Side-chain replacements in a nanobody modelled against a TfoX N-terminal domain-containing protein

A lysine at the end of a strand, with a proline beside it, marked the site on the target, a TfoX N-terminal domain-containing protein from Pseudomonadota. All structures and binding outcomes described here were predicted by computation, not measured.

Target sequence: MAHADEEALKRLLPLLRQLRDIKGLREMKPGIFYLKGSAFIHFHDENGALIADLKKAGGSGFDRYPVDQPPGQRKLVDDAKRRVAKLDED

Starting nanobody: QVQLVESGGGLVQPGGSLRLSCAASGFTIGDHFMTWVRQAPGKGPEWIATIYTDGYTTYADSTKGRFTISRDNAKNTLYLQMTSLKPEDTALYYCARFYSSSFDSDNYDYRGPGTQVTVSS

Folding the sequences together gives this model.
Amino acid sequence: MAHADEEALKRLLPLLRQLRDIKGLREMKPGIFYLKGSAFIHFHDENGALIADLKKAGGSGFDRYPVDQPPGQRKLVDDAKRRVAKLDED
Amino acid sequence: QVQLVESGGGLVQPGGSLRLSCAASGFTIGDHFMTWVRQAPGKGPEWIATIYTDGYTTYADSTKGRFTISRDNAKNTLYLQMTSLKPEDTALYYCARFYSSSFDSDNYDYRGPGTQVTVSS
Repeated sequence: MAHADEEALKRLLPLLRQLRDIKGLREMKPGIFYLKGSAFIHFHDENGALIADLKKAGGSGFDRYPVDQPPGQRKLVDDAKRRVAKLDED
Repeated sequence: QVQLVESGGGLVQPGGSLRLSCAASGFTIGDHFMTWVRQAPGKGPEWIATIYTDGYTTYADSTKGRFTISRDNAKNTLYLQMTSLKPEDTALYYCARFYSSSFDSDNYDYRGPGTQVTVSS
């Protein structure tokens, strides 16, 4: 899997700052956020489009979020907050 | 052209302290995510800490609370302040310029040769 490189992550710094404010998440590697020891959010570049993968609340796998523009970034942050809260109910 | 040179390693007793330095040339250190990595004999590389371009820092659990990454942009130098050293901290420590990461490894486009830290009584 091709993760976003440093230049892409620099463009995403404002988004990364918002994700760092979500309690329970730890950015242990640049652009990779963990929850309870498992990868929860990571980013990759698909032909110039920046995509975030957010771990599904149920089942396995990730949901994909285009994050080049503010509406997609806001949706990722909102959904991440909801999923962190849901996983903490276990 | 791009060069990273570590210094400050040595032999210390358990509980001791060291400050490692990483002098960078050929690029501006503050424009990149910079990382310390260590490698003990017979083991794979272990990420220690990263400082981001915006100044945010993050640390491996094994060193949390004992090590501090910092930089001095005027001297183009990265630092690792180590305290409360333990025998398990014995390793070759090197700085690296981040390029990308994956779940099971990070990619660095440049790294230094490293400086040896040995913690022994």

Numbering is sequential along each chain and follows no antibody scheme. At the start, the binder's CDR3 loop lay against that pair, Lys29 and Pro30. CDR1 met the target helix carrying Glu6, Leu9 and Lys10, while CDR2 reached target Arg17, Arg20 and Glu27.

The first mutant, phenylalanine 103 to isoleucine with aspartate 106 to isoleucine, was computed to be favorable and became the best design so far. In CDR3, Ile103 kept the backbone hydrogen bond to target Lys29 and contact with Ala39 and His42, but lost Ile32. Ile106 rested against target Lys29 where aspartate had formed a salt bridge. Lysine's long hydrocarbon stem may suit a nonpolar neighbor, although neither replacement was tested alone.

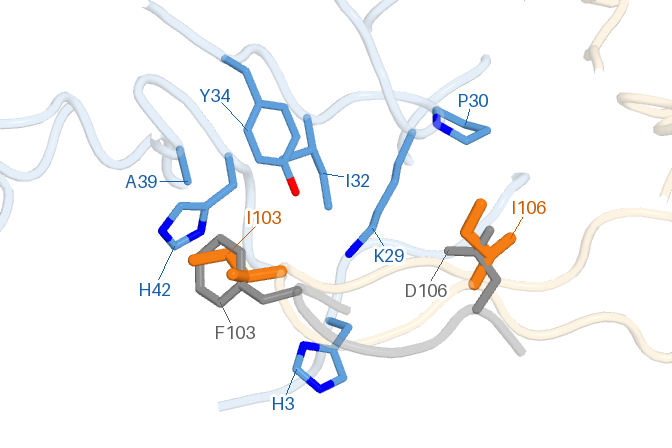
Phenylalanine 103 and aspartate 106 to isoleucine, with old side chains gray, new ones orange, and target residues including Lys29, Ala39 and His42 blue. In every panel, a dashed line is a polar contact in that particular model; the discussion ignores those that don't recur across predictions.

Phenylalanine 98 to arginine with isoleucine 106 to glutamine was computed to be strongly unfavorable. In CDR3, Phe98 had covered target Glu6, Leu9 and Pro30, and Ile106 had met Lys29. The mutant could not be placed reliably, so its contacts offered no explanation.

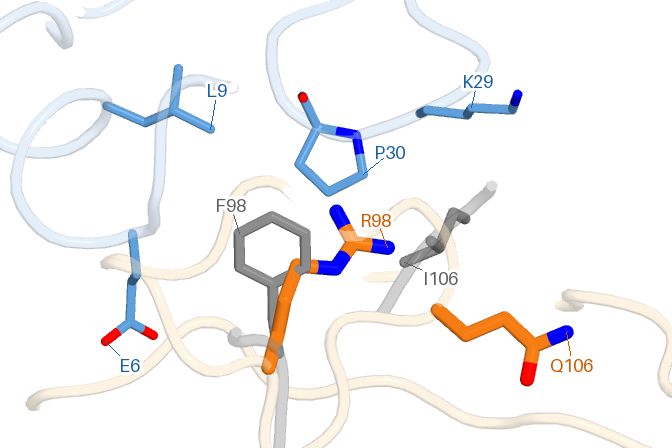
Phenylalanine 98 to arginine and isoleucine 106 to glutamine, laid onto the earlier pose near target Glu6, Leu9, Lys29 and Pro30.

In CDR2, aspartate 54 to tyrosine was computed to be highly unfavorable. Aspartate had formed salt bridges with target Arg17 and Arg20. Tyrosine still touched target Leu13 and hydrogen-bonded to Arg20, but a neutral ring was probably a poor substitute for a negative charge beside these arginines.

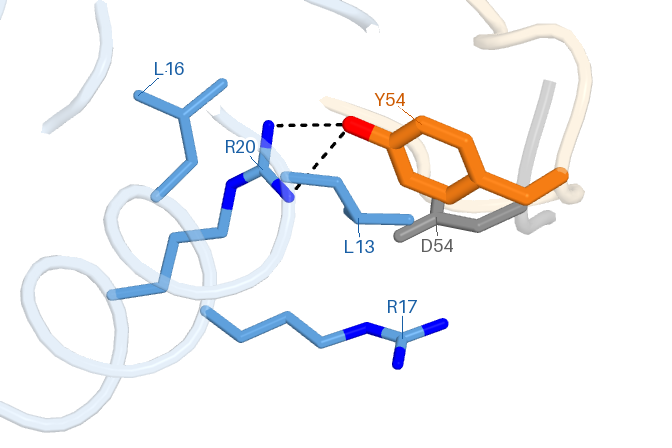
Aspartate 54 to tyrosine beside target Leu13, Arg17 and Arg20.

Combining threonine 53 to isoleucine with tyrosine 56 to leucine, also in CDR2, gave an unfavorable prediction. Ile53 settled against target Lys10, which threonine had only grazed, while binder Phe33 lost its side-chain contact there. Leu56 still met target Arg20, perhaps less well than a flat aromatic ring had.

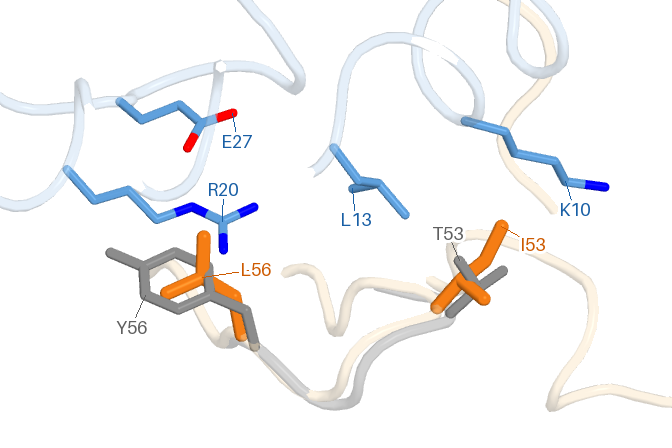
Threonine 53 to isoleucine and tyrosine 56 to leucine near target Lys10 and Arg20.

Serine 101 to valine, in CDR3, was computed to be favorable and was carried forward. Serine's hydrogen bond to the backbone of target Pro30 gave way to packing against Lys29 and Ile32 and a main-chain hydrogen bond with Ala4. Binder Thr50 and Ile106 also gained contact with target Pro30. A small branched hydrocarbon apparently suited this patch better than a hydroxyl.

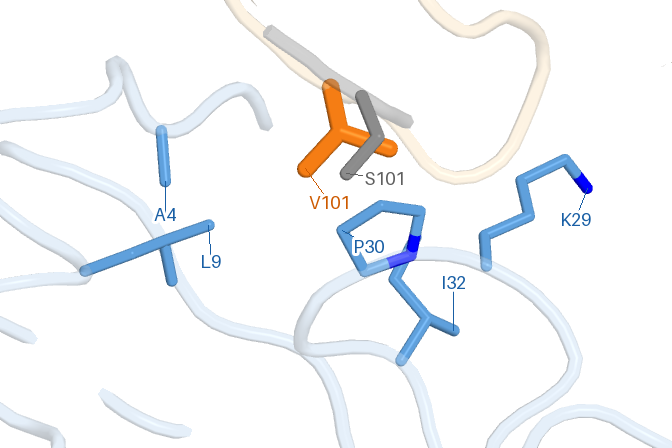
Serine 101 to valine among target Ala4, Lys29, Pro30 and Ile32.

The reversions valine 101 to serine and isoleucine 106 to aspartate were together computed to be unfavorable. Ser101 regained its bond to the backbone of target Pro30, but Asp106 found no stable partner where isoleucine had touched Lys29 and Pro30. Since serine had already fared worse than valine, the aspartate's share was uncertain.

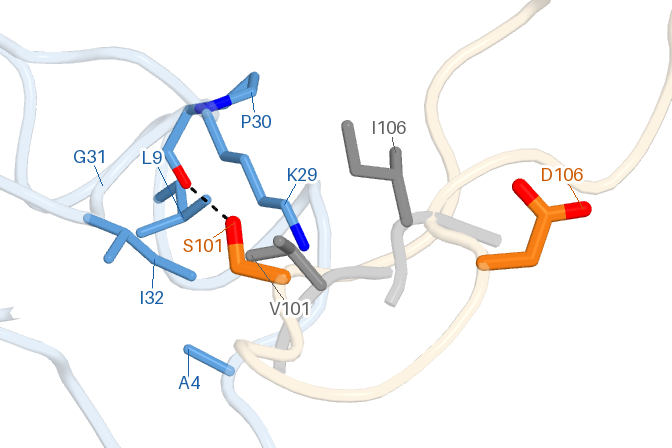
Valine 101 to serine and isoleucine 106 to aspartate around target Lys29, Pro30 and Ile32.

For threonine 50 to isoleucine with valine 101 to glutamine, the computed outcome was unfavorable. Position 50, in CDR2, stayed against target Pro30. Gln101 hydrogen-bonded to that proline's backbone and left target Lys29, much as serine had, suggesting that the polar bond did not repay the lost packing.

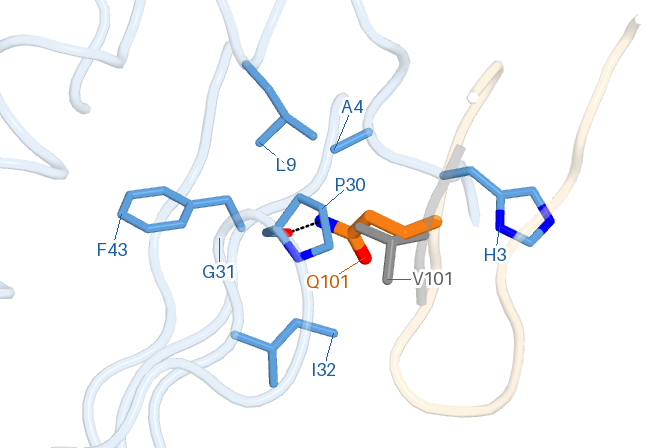
Valine 101 to glutamine near target Ala4, Pro30 and Ile32.

Threonine 58 to asparagine with serine 102 to aspartate was computed to be about neutral and was not kept. In CDR2, Asn58 preserved the hydrogen bond to the backbone of target Glu27. In CDR3, Asp102 only brushed target His3, against which serine had rested. Binder Phe33 gained target Leu13 while binder Thr50 lost target Pro30, so gains and losses may have balanced.

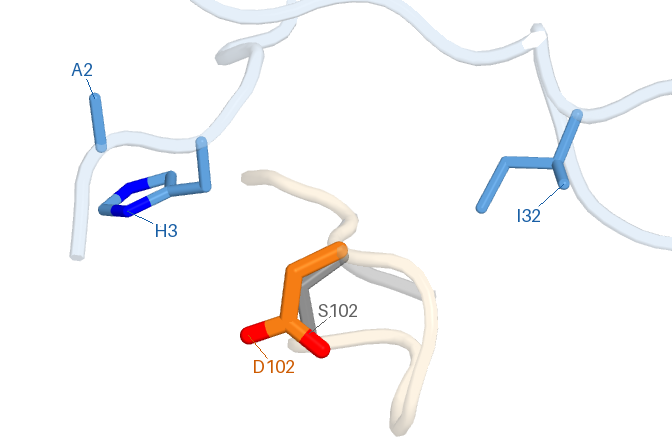
Serine 102 to aspartate beside target Ala2, His3 and Ile32.

A mutant carrying tyrosine 99 to tryptophan and isoleucine 106 to threonine was computed to be strongly unfavorable. In CDR3, Tyr99 had shared a main-chain hydrogen bond with target Glu6, and Ile106 had lain against Lys29 and Pro30. No dependable arrangement of the complex emerged, leaving the cause open.

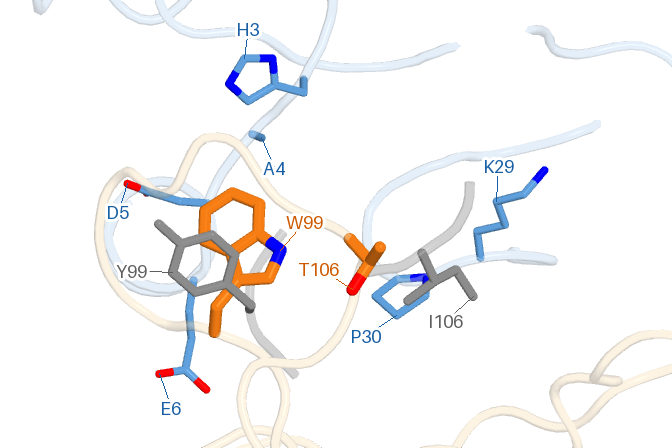
Tyrosine 99 to tryptophan and isoleucine 106 to threonine, laid onto the earlier pose near target Glu6, Lys29 and Pro30.

Phenylalanine 33 to methionine, in CDR1, with phenylalanine 98 to valine was predicted to be unfavorable by a wide margin. Met33 kept target Glu6 and Leu9 but traded Lys10 for Pro30. Val98 lost target Leu9 and Pro30 and scarcely reached Glu6. Removing both rings may have left this surface poorly filled.

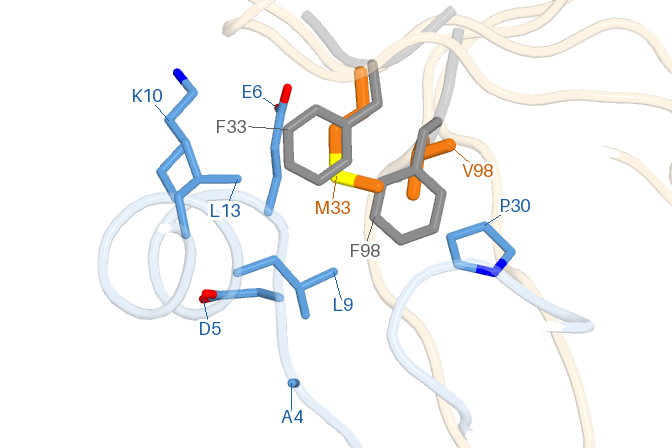
Phenylalanine 33 to methionine and phenylalanine 98 to valine facing target Glu6, Leu9, Lys10 and Pro30.

Aspartate 54 to glutamine with threonine 58 to tyrosine was computed to be very unfavorable. Gln54 touched target Lys10, giving up Leu13 and the Arg17 salt bridge. Tyr58 leaned on target Arg20 and Glu27 without threonine's bond to the Glu27 backbone. The result again pointed to the charge at 54, though the tyrosine may have contributed.

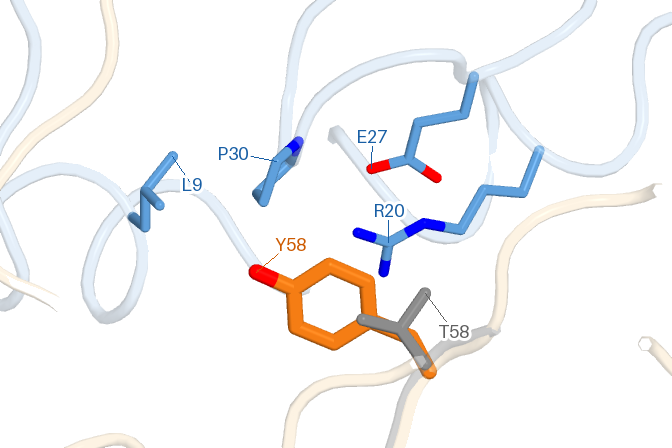
Threonine 58 to tyrosine near target Arg20 and Glu27, with the old binder laid onto the new pose.

Threonine 58 to asparagine with phenylalanine 98 to leucine was computed to be favorable, and both entered the best design so far. Asn58 held the bond to the backbone of target Glu27. Leu98 lost target Pro30 and only skimmed Glu6 and Leu9, but binder Val101 now reached target Leu9, and binder Thr53 reached target Lys10. The replaced residues' own contacts did not explain the gain, which may have come from their neighbors settling closer.

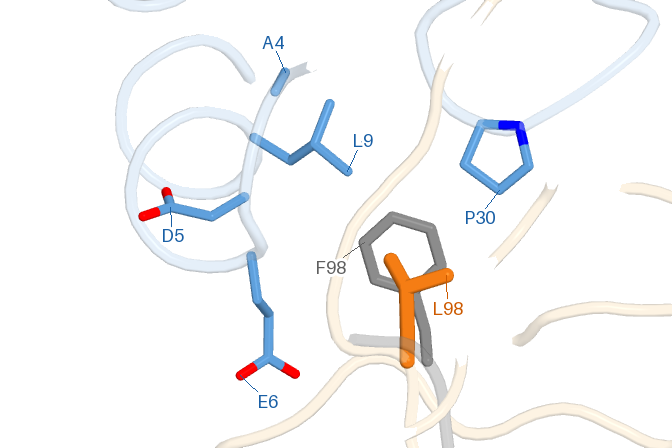
Phenylalanine 98 to leucine near target Glu6, Leu9 and Pro30.

Aspartate 31 to glutamate, in CDR1, with tyrosine 99 to lysine left the prediction essentially unchanged, and neither was retained. Position 31 still hydrogen-bonded to target Lys10, and position 99 to target Glu6. Both did so through the main chain, which probably explained the tolerance.

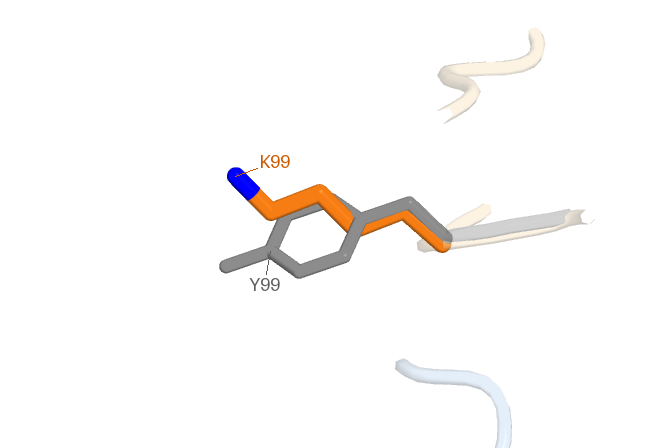
Tyrosine 99 to lysine, with no target residue close enough to be drawn.

Together, asparagine 58 to threonine and isoleucine 103 to proline were computed to be unfavorable. Thr58 touched target Glu27 but here made no bond to its backbone. Pro103 kept target Lys29 and His42 while exchanging Ala39 for Ile32. Either the missing bond or proline's constraint on the loop could have been responsible.

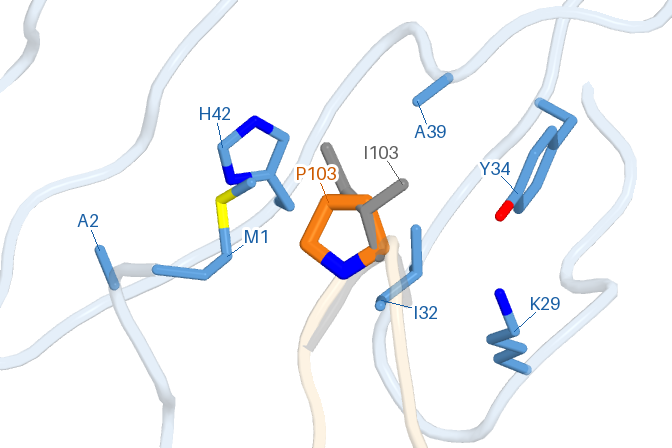
Isoleucine 103 to proline among target Lys29, Ile32, Ala39 and His42.

The computed effect of serine 102 to aspartate with isoleucine 106 to threonine was unfavorable. Asp102 stayed against target His3 and added hydrogen bonds to it and, through its own backbone, to Lys29. Thr106, however, hardly reached that lysine, so losing isoleucine's packing was a plausible cost.

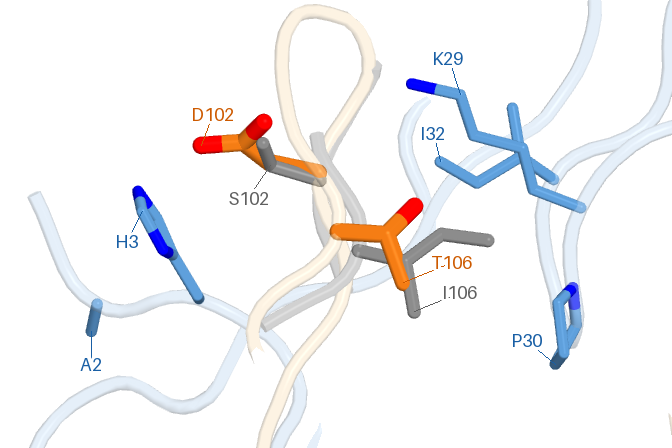
Serine 102 to aspartate and isoleucine 106 to threonine near target His3 and Lys29.

Tyrosine 52 to leucine with isoleucine 103 to threonine was computed to be unfavorable. In CDR2, Tyr52 had spanned target Leu13, Glu27 and Pro30 and hydrogen-bonded to Glu27, whereas leucine, shorter and without a hydroxyl, kept only Pro30. Thr103, like proline, exchanged target Ala39 for Ile32. Either change may have mattered.

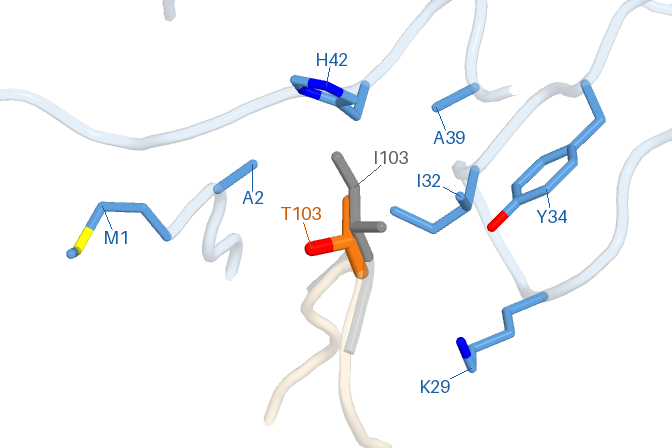
Isoleucine 103 to threonine among target Lys29, Ile32, Ala39 and His42.

Pairing tyrosine 56 to serine with tyrosine 99 to phenylalanine was computed to be strongly unfavorable. Ser56 hydrogen-bonded to target Arg20 in place of the ring's packing, and binder Tyr52 no longer lay against target Glu27. Phe99 kept the main-chain bond with target Glu6, making position 56 the likelier cause.

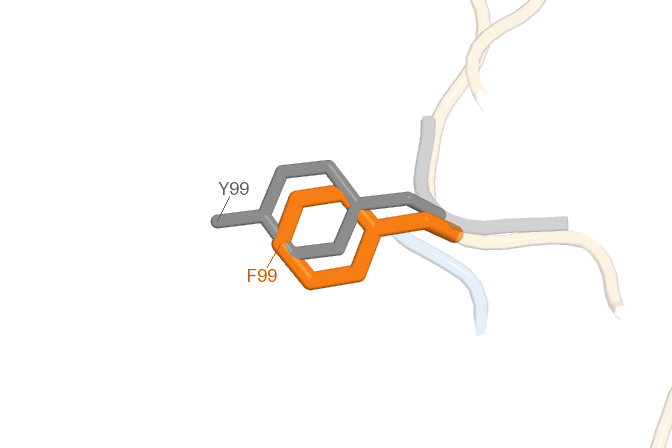
Tyrosine 99 to phenylalanine, with no target residue near enough to be shown.

The best design overall carried Asn58, Leu98, Val101, Ile103 and Ile106. It was computed to be far more favorable than the start, with a confidently predicted interface.

Final nanobody: QVQLVESGGGLVQPGGSLRLSCAASGFTIGDHFMTWVRQAPGKGPEWIATIYTDGYTNYADSTKGRFTISRDNAKNTLYLQMTSLKPEDTALYYCARLYSVSIDSINYDYRGPGTQVTVSS

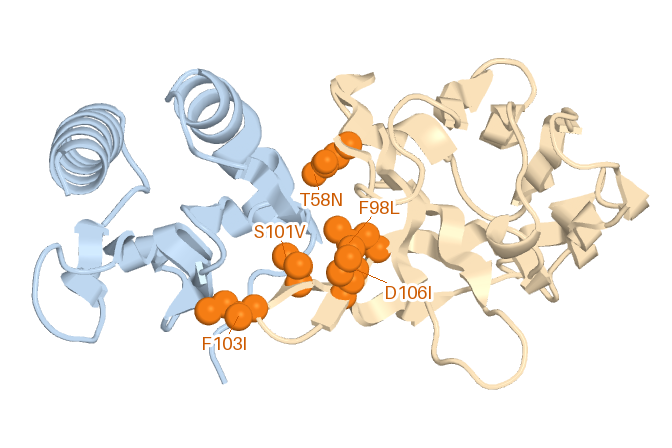
The whole final complex, with the target pale blue, the binder pale orange and side chains that differ from the start as orange spheres.

Overall, the predictions favored branched nonpolar side chains in CDR3: Val101 against target Leu9, Lys29 and Ile32, Ile103 against target Ala39 and His42, and Ile106 along target Lys29. In CDR2 they favored a negative charge at 54 facing target Arg17, tyrosines at 52 and 56 against target Glu27 and Arg20, and a small polar residue at 58 bonded to the target's Glu27 backbone. Near the target helix, they favored Phe33 with leucine at 98, while positions 31 and 99 bonded through the main chain and tolerated some change.

The predictions argued against a neutral residue at 54, polar residues at 101 and 106, proline or threonine at 103, and removing the ring at 52 or 56 or those at 33 and 98 together. Mutants containing Arg98, Trp99 or Tyr58 also fared poorly. Only positions 54 and 101 were changed alone, so the other preferences were inferred from paired replacements.